The target is a DOD-type homing endonuclease domain-containing protein from Bacteria candidate phyla.

Target sequence: MTKAYLLGLIHDATKRKTTYRIAQKNADFLKFVSVQMKLLGIKSWIYKEGKSRNVWILEFSRKFLDGTKIVNKQDKIDYLRGYFDAEGGIAKLPSVRFYLYYCQKNKQELVQLKSYLQHLGISCGVIHNPSWKRDPNFWRFYIATKSHANFARTIGSLHPDKWPLLRMKI

Starting nanobody, numbered sequentially: QVQLVETGGGLVQPGGSLKLSCAASGSTSSIFAMGWYRQAPGKQRELVATMYSSGSTTSEDSVKGRFTISRDNAKNTVYLQMNSLKPEDTAVYYCNAYYPGSTPTDYWGQGTQVTVSS

Here is the predicted structure of the unmutated complex.
């Protein structure tokens, strides 16, 4: 895990005055992230939010990511991996094909992600809004089926709910 | 480096039971998760169950209530207890160990054949 991964991951974070808050149902992922952050010299803390037992929070100072840039090929890979763990998805239904996607409210961010993926040789579908009438600010693109194995091998996931499903494509 | 050795496959009748073992050796302290996958002839590889370093587990719906993943930390071994076996469970079963880092890295065992037939 790198700072470039964290830059991708914070797209799922709440931005407070001085901190980022990452909310997850799976405490195991946040515990893993916290250990990896300590190896990077980044202090963090984990707690349950309110009376709810279904939501865990990892919180850390925004200063640790100040000045972090996406520069080289490996930074782009790490950023795409973190972004996938934040805003990506895997759909597998009994009657539906296995598919991978990125989604975001901001279409321009998806344009950038798609550009990074294509430069890595990963083919993507067109950016679209599948629910325009319900949510005009919901954008998505799929990873092309022919690129699923390349995506799983090159980008992958550190998220416990996603990586086991990705390994089926290798 | 990590090496995975699977044992416990074989031929059983429908309704029977088997216990698969996956012994991990080498640099095992960095393992984030270990899992069982299966692949039947002409089918895609299928996730069966996962054991995380925390002790948390997940299972696919098709095997819930019949298959149980467990571990023995002293032996660096994970197990798959398979009960109420059906002909559709016939497959090669693979163990996987996952190392998250800057690049996703995993290790696979050789596979062990499970055949459910009368």
């Amino acid at each position: 895990m790198t700072k470039a991964y964290l830059l991708g991951l914070i797209h799922d974070a709440t931005k407070r005055k001085t901190t980022y808050r990452i909310a997850q149902k799976n405490a195991d992922f946040l515990k893993f992230v916290s250990v990896q952050m300590k190896l990077l010299g980044i202090k963090s803390w984990i707690y349950k939010e309110g009376k709810s037992r279904n939501v865990w929070i990892l919180e850390f100072s925004r200063k640790f990511l100040d000045g972090t840039k996406i520069v080289n090929k490996q930074d782009k890979i790490d950023y795409l991996r973190g972004y996938f763990d934040a805003e990506g998805g895997i759909a597998k239904l009994p009657s539906v094909r296995f598919y991978l996607y990125y989604c975001q409210k901001n279409k321009q961010e998806l344009v950038q992600l798609k550009s990074y993926l294509q430069h890595l040789g990963i083919s993507c579908g067109v950016i679209h809004n599948p629910s325009w009438k319900r949510d005009p600010n919901f954008w998505r693109f799929y990873i092309a089926t022919k690129s699923h194995a390349n995506f799983a091998r090159t980008i992958g996931s550190l998220h416990p709910d996603k990586w086991p499903l990705l390994r089926m494509k290798i | 480096q990590v090496q995975l050795v699977e044992t416990g496959g074989g031929l059983v009748q429908p309704g029977g039971s088997l216990k698969l073992s996956c012994a991990a050796s080498g640099s095992t302290s960095s393992i984030f998760a270990m899992g069982w996958y299966r692949q039947a002839p002409g089918k895609q590889r299928e996730l069966v169950a996962t054991m995380y370093s925390s002790g948390s587990t997940t299972s696919e719906d098709s095997v819930k209530g019949r298959f149980t993943i467990s571990r023995d930390n002293a032996k660096n071994t994970v197990y798959l207890q398979m009960n109420s076996l059906k002909p559709e469970d016939t497959a090669v079963y693979y163990c996987n160990a996952y190392y998250p880092g800057s690049t996703p890295t995993d290790y696979w065992g050789q596979g062990t054949q499970v055949t459910v037939s009368s």

All structures and binding effects here are computed predictions, and experiments might show otherwise.

Problem: The binder's CDR3 residue Gly101 forms a backbone hydrogen bond with target Met1, while Thr103 grazes target Arg81. Does predicted binding survive G101F/T103L intact?

Solution: No, it weakens, and the starting design remains the reference, the best so far. The model cannot place the variant reliably, and either mutation could be responsible.

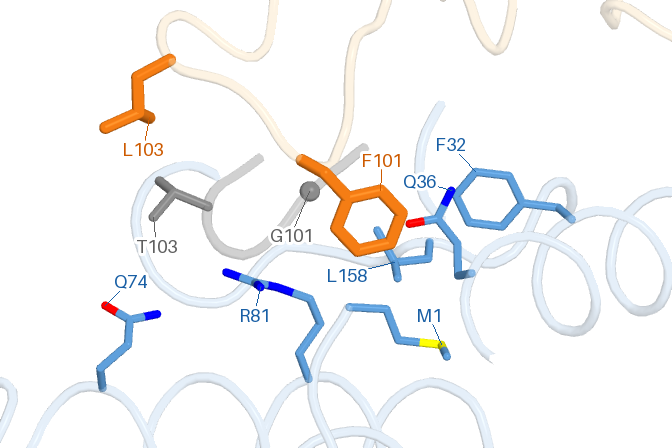
G101F/T103L near target Met1 and Arg81, with old side chains gray, new ones orange and target residues blue. Each close-up shows one of several predicted models, with close polar atoms joined by dashes; the text counts only contacts that most of the models share.

Problem: Predict the consequence for target engagement of T103V, at that same light contact with Arg81.

Solution: Probably weaker engagement, with no dependable pose. Valine has nearly threonine's shape, so the missing hydroxyl may matter.

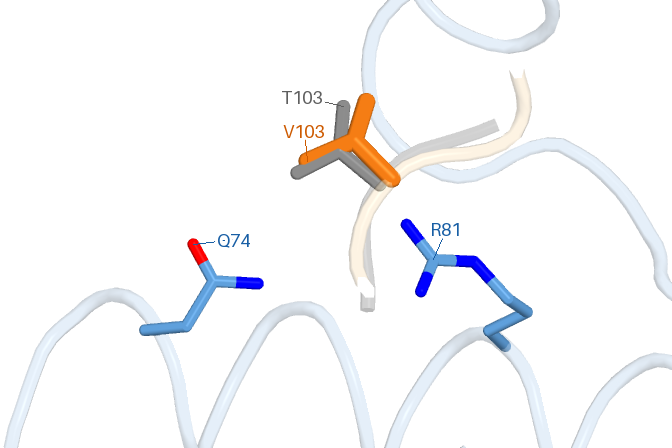
T103V beside target Gln74 and Arg81.

Problem: Tyr98 in CDR3 hydrogen-bonds to the target's Ser157 backbone and rests against its Trp163. Can the Y98T variant out-bind the reference in the model?

Solution: No, it falls far short, and its placement is uncertain. Threonine is probably too short to supply either contact.

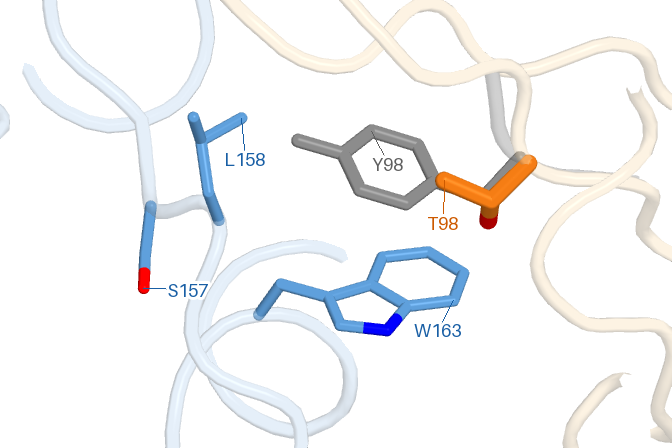
Y98T overlaid on the reference pose, near target Ser157 and Trp163.

Problem: Ser54 in CDR2 hydrogen-bonds to target Asp28, and Thr103 skims target Arg81. Does modelled binding survive S54Y/T103D intact?

Solution: No, it weakens greatly, leaving no trustworthy pose. Tyrosine may crowd Asp28, or aspartate may suit CDR3 poorly despite the nearby arginine.

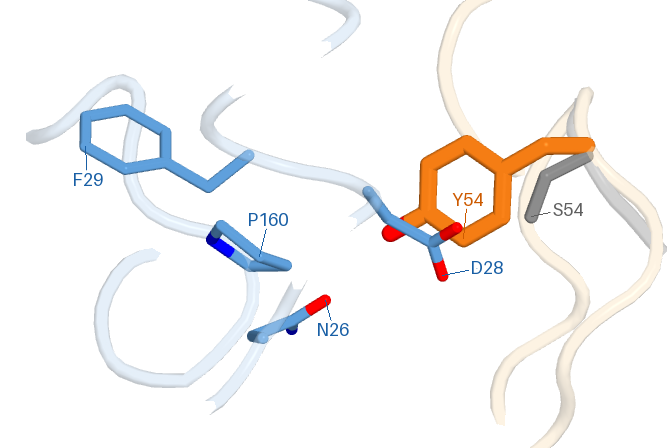
S54Y overlaid on the reference pose, near target Asp28 and Pro160.

Problem: Predict how T103L alone, at the edge of target Arg81, affects engagement.

Solution: Probably weaker engagement, again without a reliable pose. Leucine thus hurts even without G101F. Like valine, it may be too nonpolar for these surroundings.

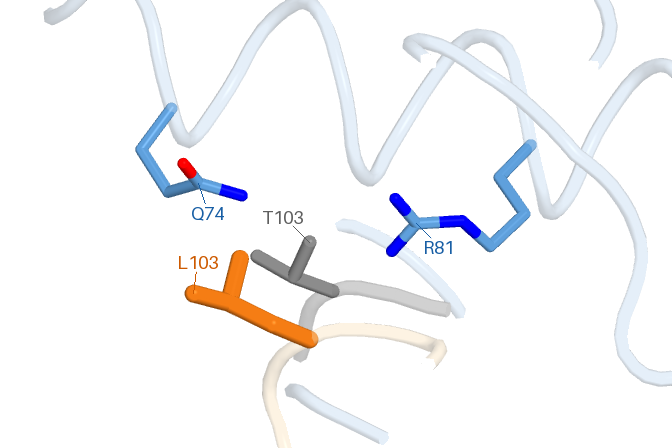
T103L beside target Gln74 and Arg81.

Problem: S54D replaces the serine bonded to target Asp28. Is this variant expected to out-bind the reference?

Solution: No, it falls short, and its position is unresolved. Repulsion between neighboring carboxylates is a plausible cause.

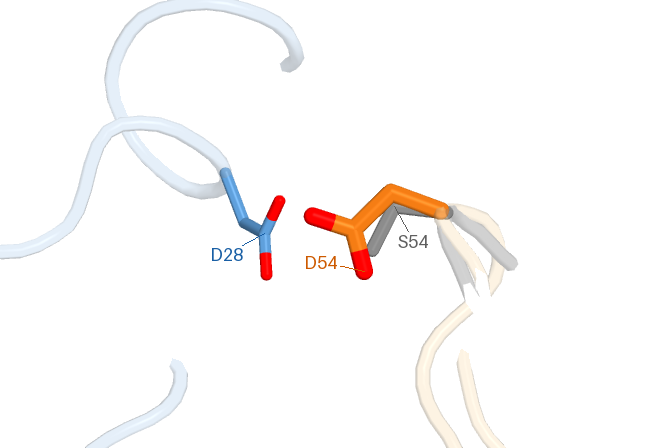
S54D overlaid on the reference pose, beside target Asp28.

Problem: Thr50 in CDR2 brushes target Pro164, and Ser102 in CDR3 brushes target Met1 and Arg81. Does predicted binding survive T50W/S102N intact?

Solution: Yes, and it improves, making this the reference. Trp50 lies against target Trp163 and Pro164, and Asn102's backbone hydrogen-bonds to Arg81, although binder Asn96 loses Trp163. Either new interaction could explain the gain.

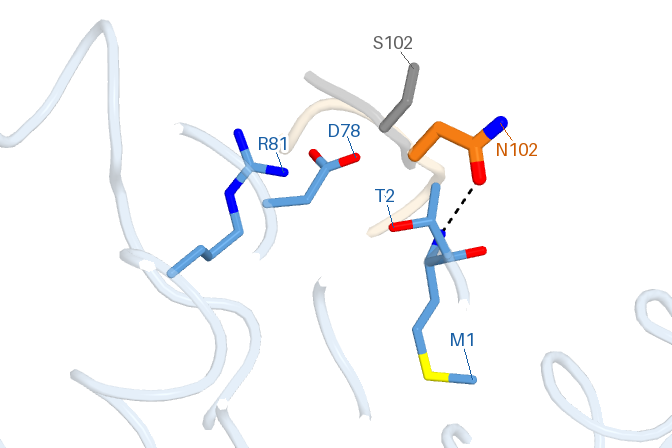
S102N near target Met1 and Arg81.

Problem: Pro100 in CDR3 nestles against target Phe32 and Leu158, and Asn102 bonds to target Arg81. Predict the consequence of P100K/N102Y for engagement.

Solution: Probably much weaker engagement, with no credible pose. Lysine may bring charge into a hydrophobic patch, or tyrosine may overcrowd the loop.

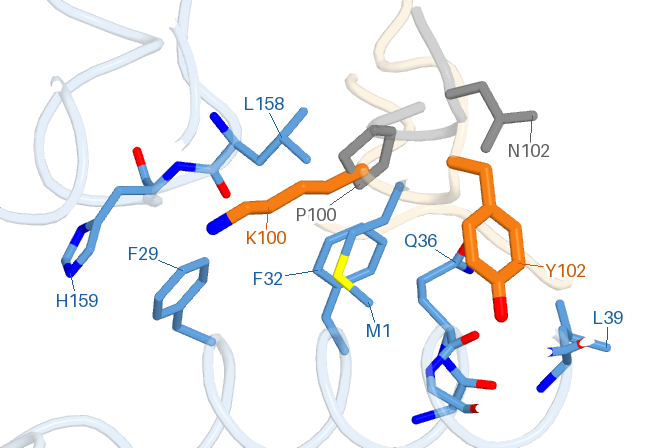
P100K/N102Y overlaid on the reference pose, near target Met1, Phe32 and Leu158.

Problem: Tyr98 contacts target Ser157 and Trp163, while Asp106 in CDR3 forms a salt bridge with target Arg167. Can the Y98R/D106W variant out-bind the reference in the model?

Solution: No, it falls far short and cannot be placed with confidence. Removing an aromatic ring and an acid while adding positive charge near Arg167 is probably costly.

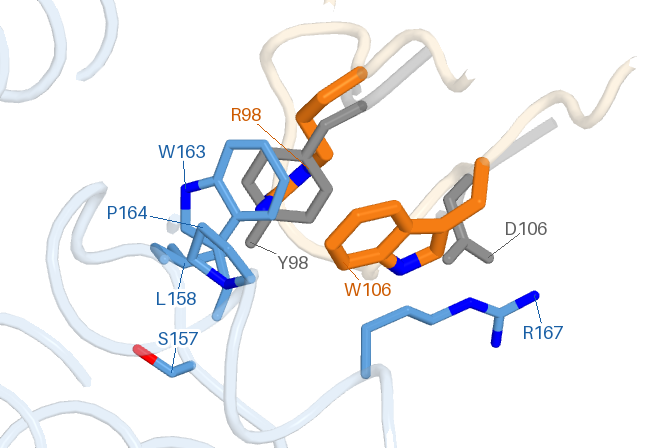
Y98R/D106W near target Ser157, Trp163 and Arg167.

Problem: Ser54 bonds to target Asp28, and Asp106 pairs with target Arg167. Does computed binding survive S54F/D106N intact?

Solution: No, it weakens sharply, and the pose is uncertain. Phenylalanine lacks serine's hydroxyl and neutral asparagine cannot form a salt bridge, so either could contribute.

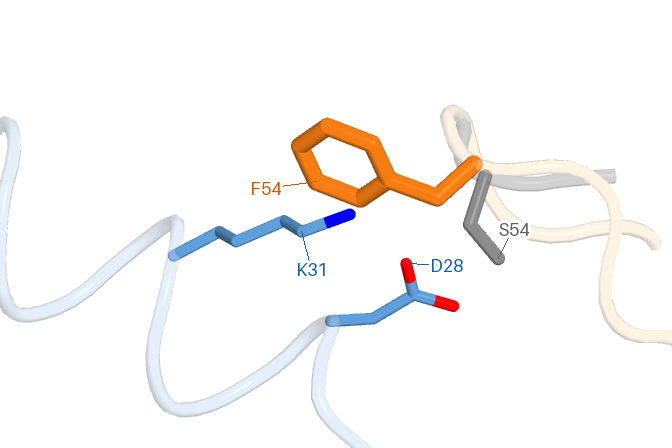
S54F overlaid on the reference pose, near target Asp28 and Lys31.

Problem: The binder's Phe32 in CDR1 meets the target's own Phe32, and Asn102's backbone bonds to target Arg81. Predict the effect of F32Y/N102T on engagement.

Solution: Probably little change, so the reference stays. Both contacts persist, presumably because tyrosine retains the ring and threonine offers the same backbone.

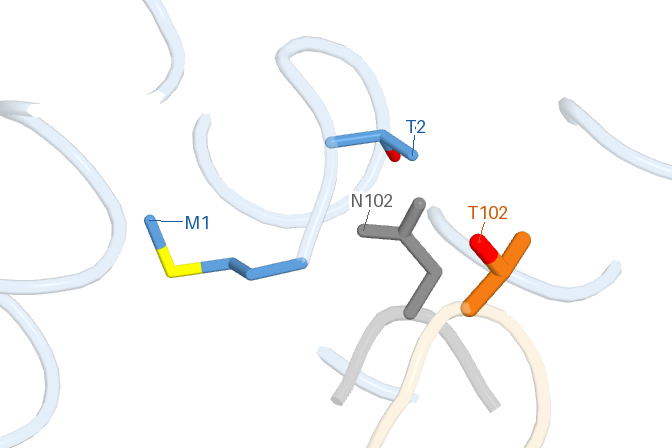
N102T near target Met1 and Thr2.

Problem: Ser54 bonds to target Asp28, while Pro100 sits against target Phe32 and Leu158. Is the S54G/P100I variant predicted to out-bind the reference?

Solution: No, it falls short. Gly54 only grazes Asp28, Ile100 keeps Phe32 but loses its packing with Leu158, and Asn102's bond to Arg81 disappears. Proline may help shape CDR3, though its role is not isolated.

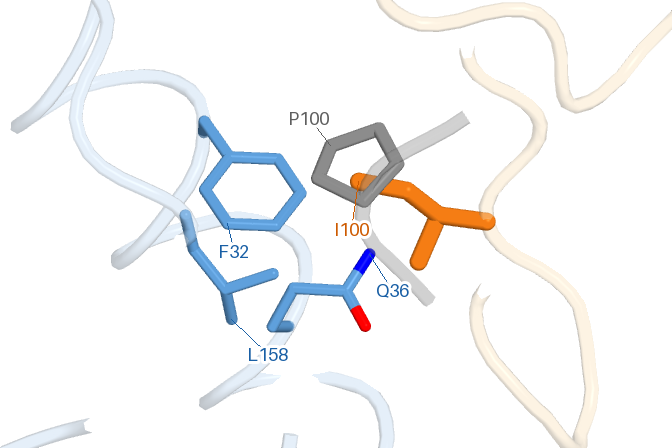
P100I near target Phe32 and Leu158.

Problem: F32K replaces the binder ring that lies against target Phe32. Does modelled binding survive intact?

Solution: No, it weakens greatly, with no convincing pose. Given the earlier tolerance of tyrosine, this spot seems to favor a ring over a flexible, charged chain.

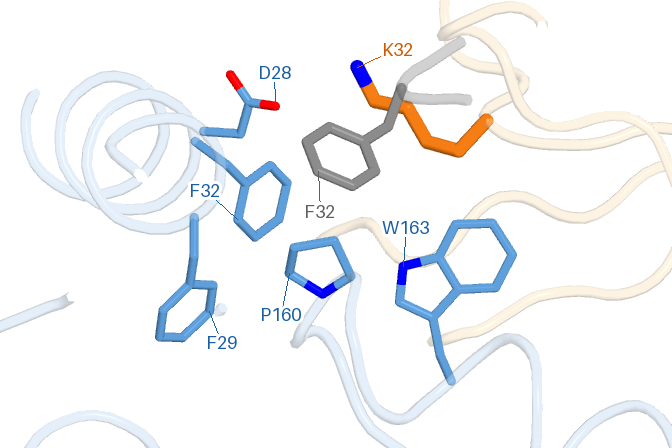
F32K near target Phe32 and Trp163.

Problem: Tyr52 in CDR2 leans on target Pro160 and hydrogen-bonds to its backbone, while Gly101 now only skims target Met1 and Leu158. Predict the consequence of Y52T/G101L for engagement.

Solution: Probably stronger engagement, and this becomes the reference. Thr52 just reaches target Trp163, and Leu101 brushes target Met1, Phe32 and Gln36. Trp50 gains target Pro160 and Asp106 adds packing with target Arg167, but Ser54 loses its bond to Asp28. The binder may settle differently, though these contacts do not clearly explain the gain.

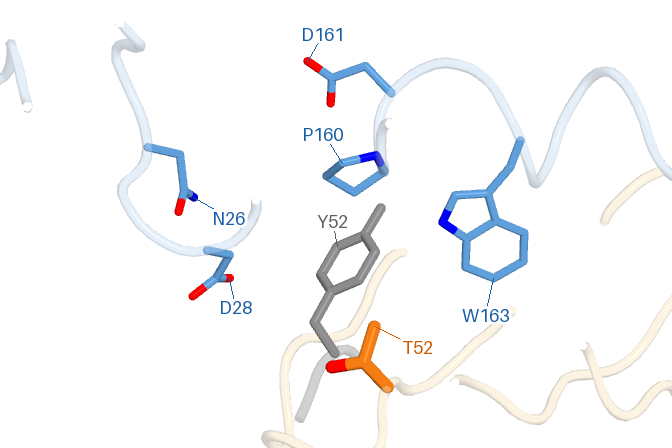
Y52T near target Pro160 and Trp163.

Problem: Trp50 covers target Pro160, Trp163 and Pro164, and Thr103 grazes target Gln74 and Arg81. Can the W50I/T103Q variant out-bind the reference in the model?

Solution: No, it falls far short. Gln103 hydrogen-bonds to Gln74, but Ile50 retains only Trp163. Framework Tyr37 switches its hydrogen bond from the target's Pro164 backbone to that of Arg167, framework Leu47 loses Pro164, and Tyr98 loses its bond to target Ser157. This wider shift probably outweighs the new bond, and either mutation could cause it.

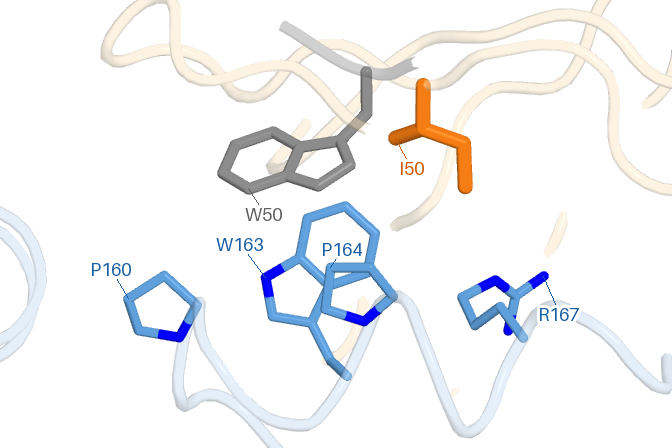
W50I near target Pro160, Trp163 and Pro164.

Problem: Asn102 holds target Arg81 through its backbone. Does predicted binding survive N102P intact?

Solution: Yes, and it improves, so the mutation joins the reference. The bond persists, presumably through proline's carbonyl. Leu101 takes over packing with Arg81 from binder Pro104, and Asp106 gains target Ile170. Proline may stiffen CDR3 in a favorable shape.

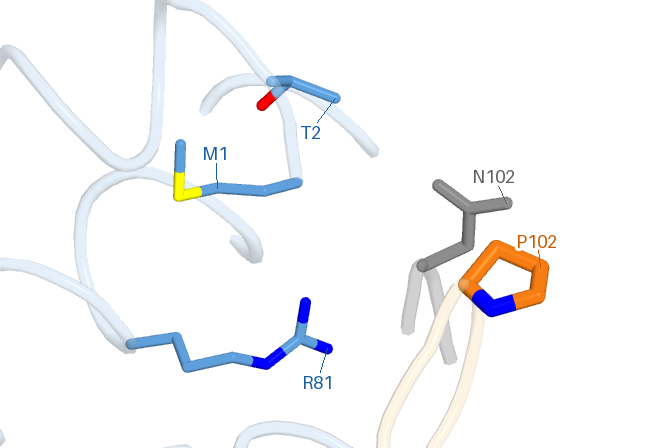
N102P near target Met1 and Arg81.

Problem: Trp50 now rests on target Trp163 and Pro164. Predict the consequence of W50T, which restores the original residue, for engagement.

Solution: Probably stronger engagement, and this becomes the reference. Thr50 keeps both contacts, and Leu47 gains target Leu165. With the other mutations in place, the smaller side chain may let the framework sit closer.

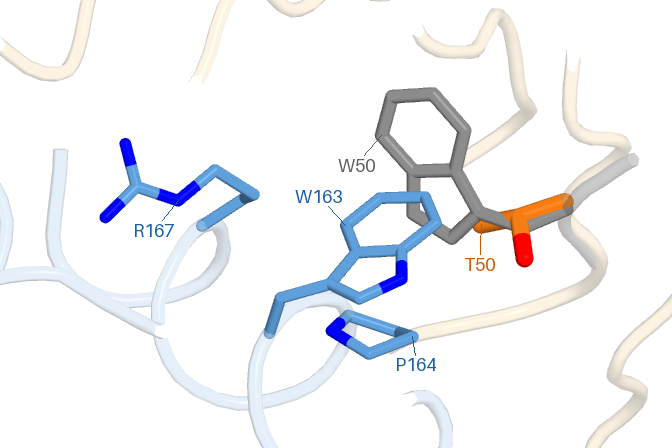
W50T near target Trp163 and Pro164.

The best design overall differs from the start by Y52T/G101L/S102P and is predicted to bind far better, with a confidently modelled interface.

Final sequence: QVQLVETGGGLVQPGGSLKLSCAASGSTSSIFAMGWYRQAPGKQRELVATMTSSGSTTSEDSVKGRFTISRDNAKNTVYLQMNSLKPEDTAVYYCNAYYPLPTPTDYWGQGTQVTVSS

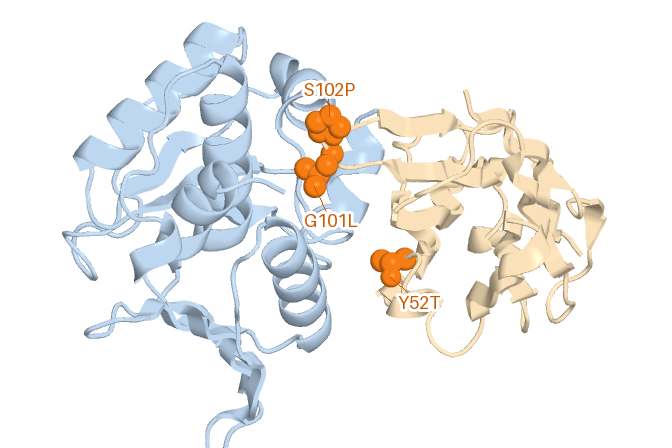
The final complex, with the target pale blue, the binder pale orange and side chains that differ from the start as orange spheres.

The predictions favor a binder that surrounds the target's Trp163 to Met168 stretch. Binder Phe32, Ala33, Thr50 and Tyr98 cover Trp163, while framework Tyr37, Leu47 and Trp108 share Pro164, Leu165, Arg167 and Met168. Keep an aromatic ring at binder position 32, tyrosine at 98 for the bond to target Ser157, and aspartate at 106 opposite Arg167, although 106 is only ever changed alongside another position. Threonine suffices at 50 and 52.

In CDR3, the favored Pro100, Leu101 and Pro102 supply nonpolar contact around target Met1 and Leu158, plus a backbone bond to Arg81. Target Asp28 takes a serine hydrogen bond, from Ser54 initially and Ser56 in the final design.

The predictions argue against lysine at binder position 32, shortening Tyr98, an acid at 54, and valine or leucine in place of Thr103. Bulky residues at 54 and lysine at 100 are also suspect, though tested only in pairs.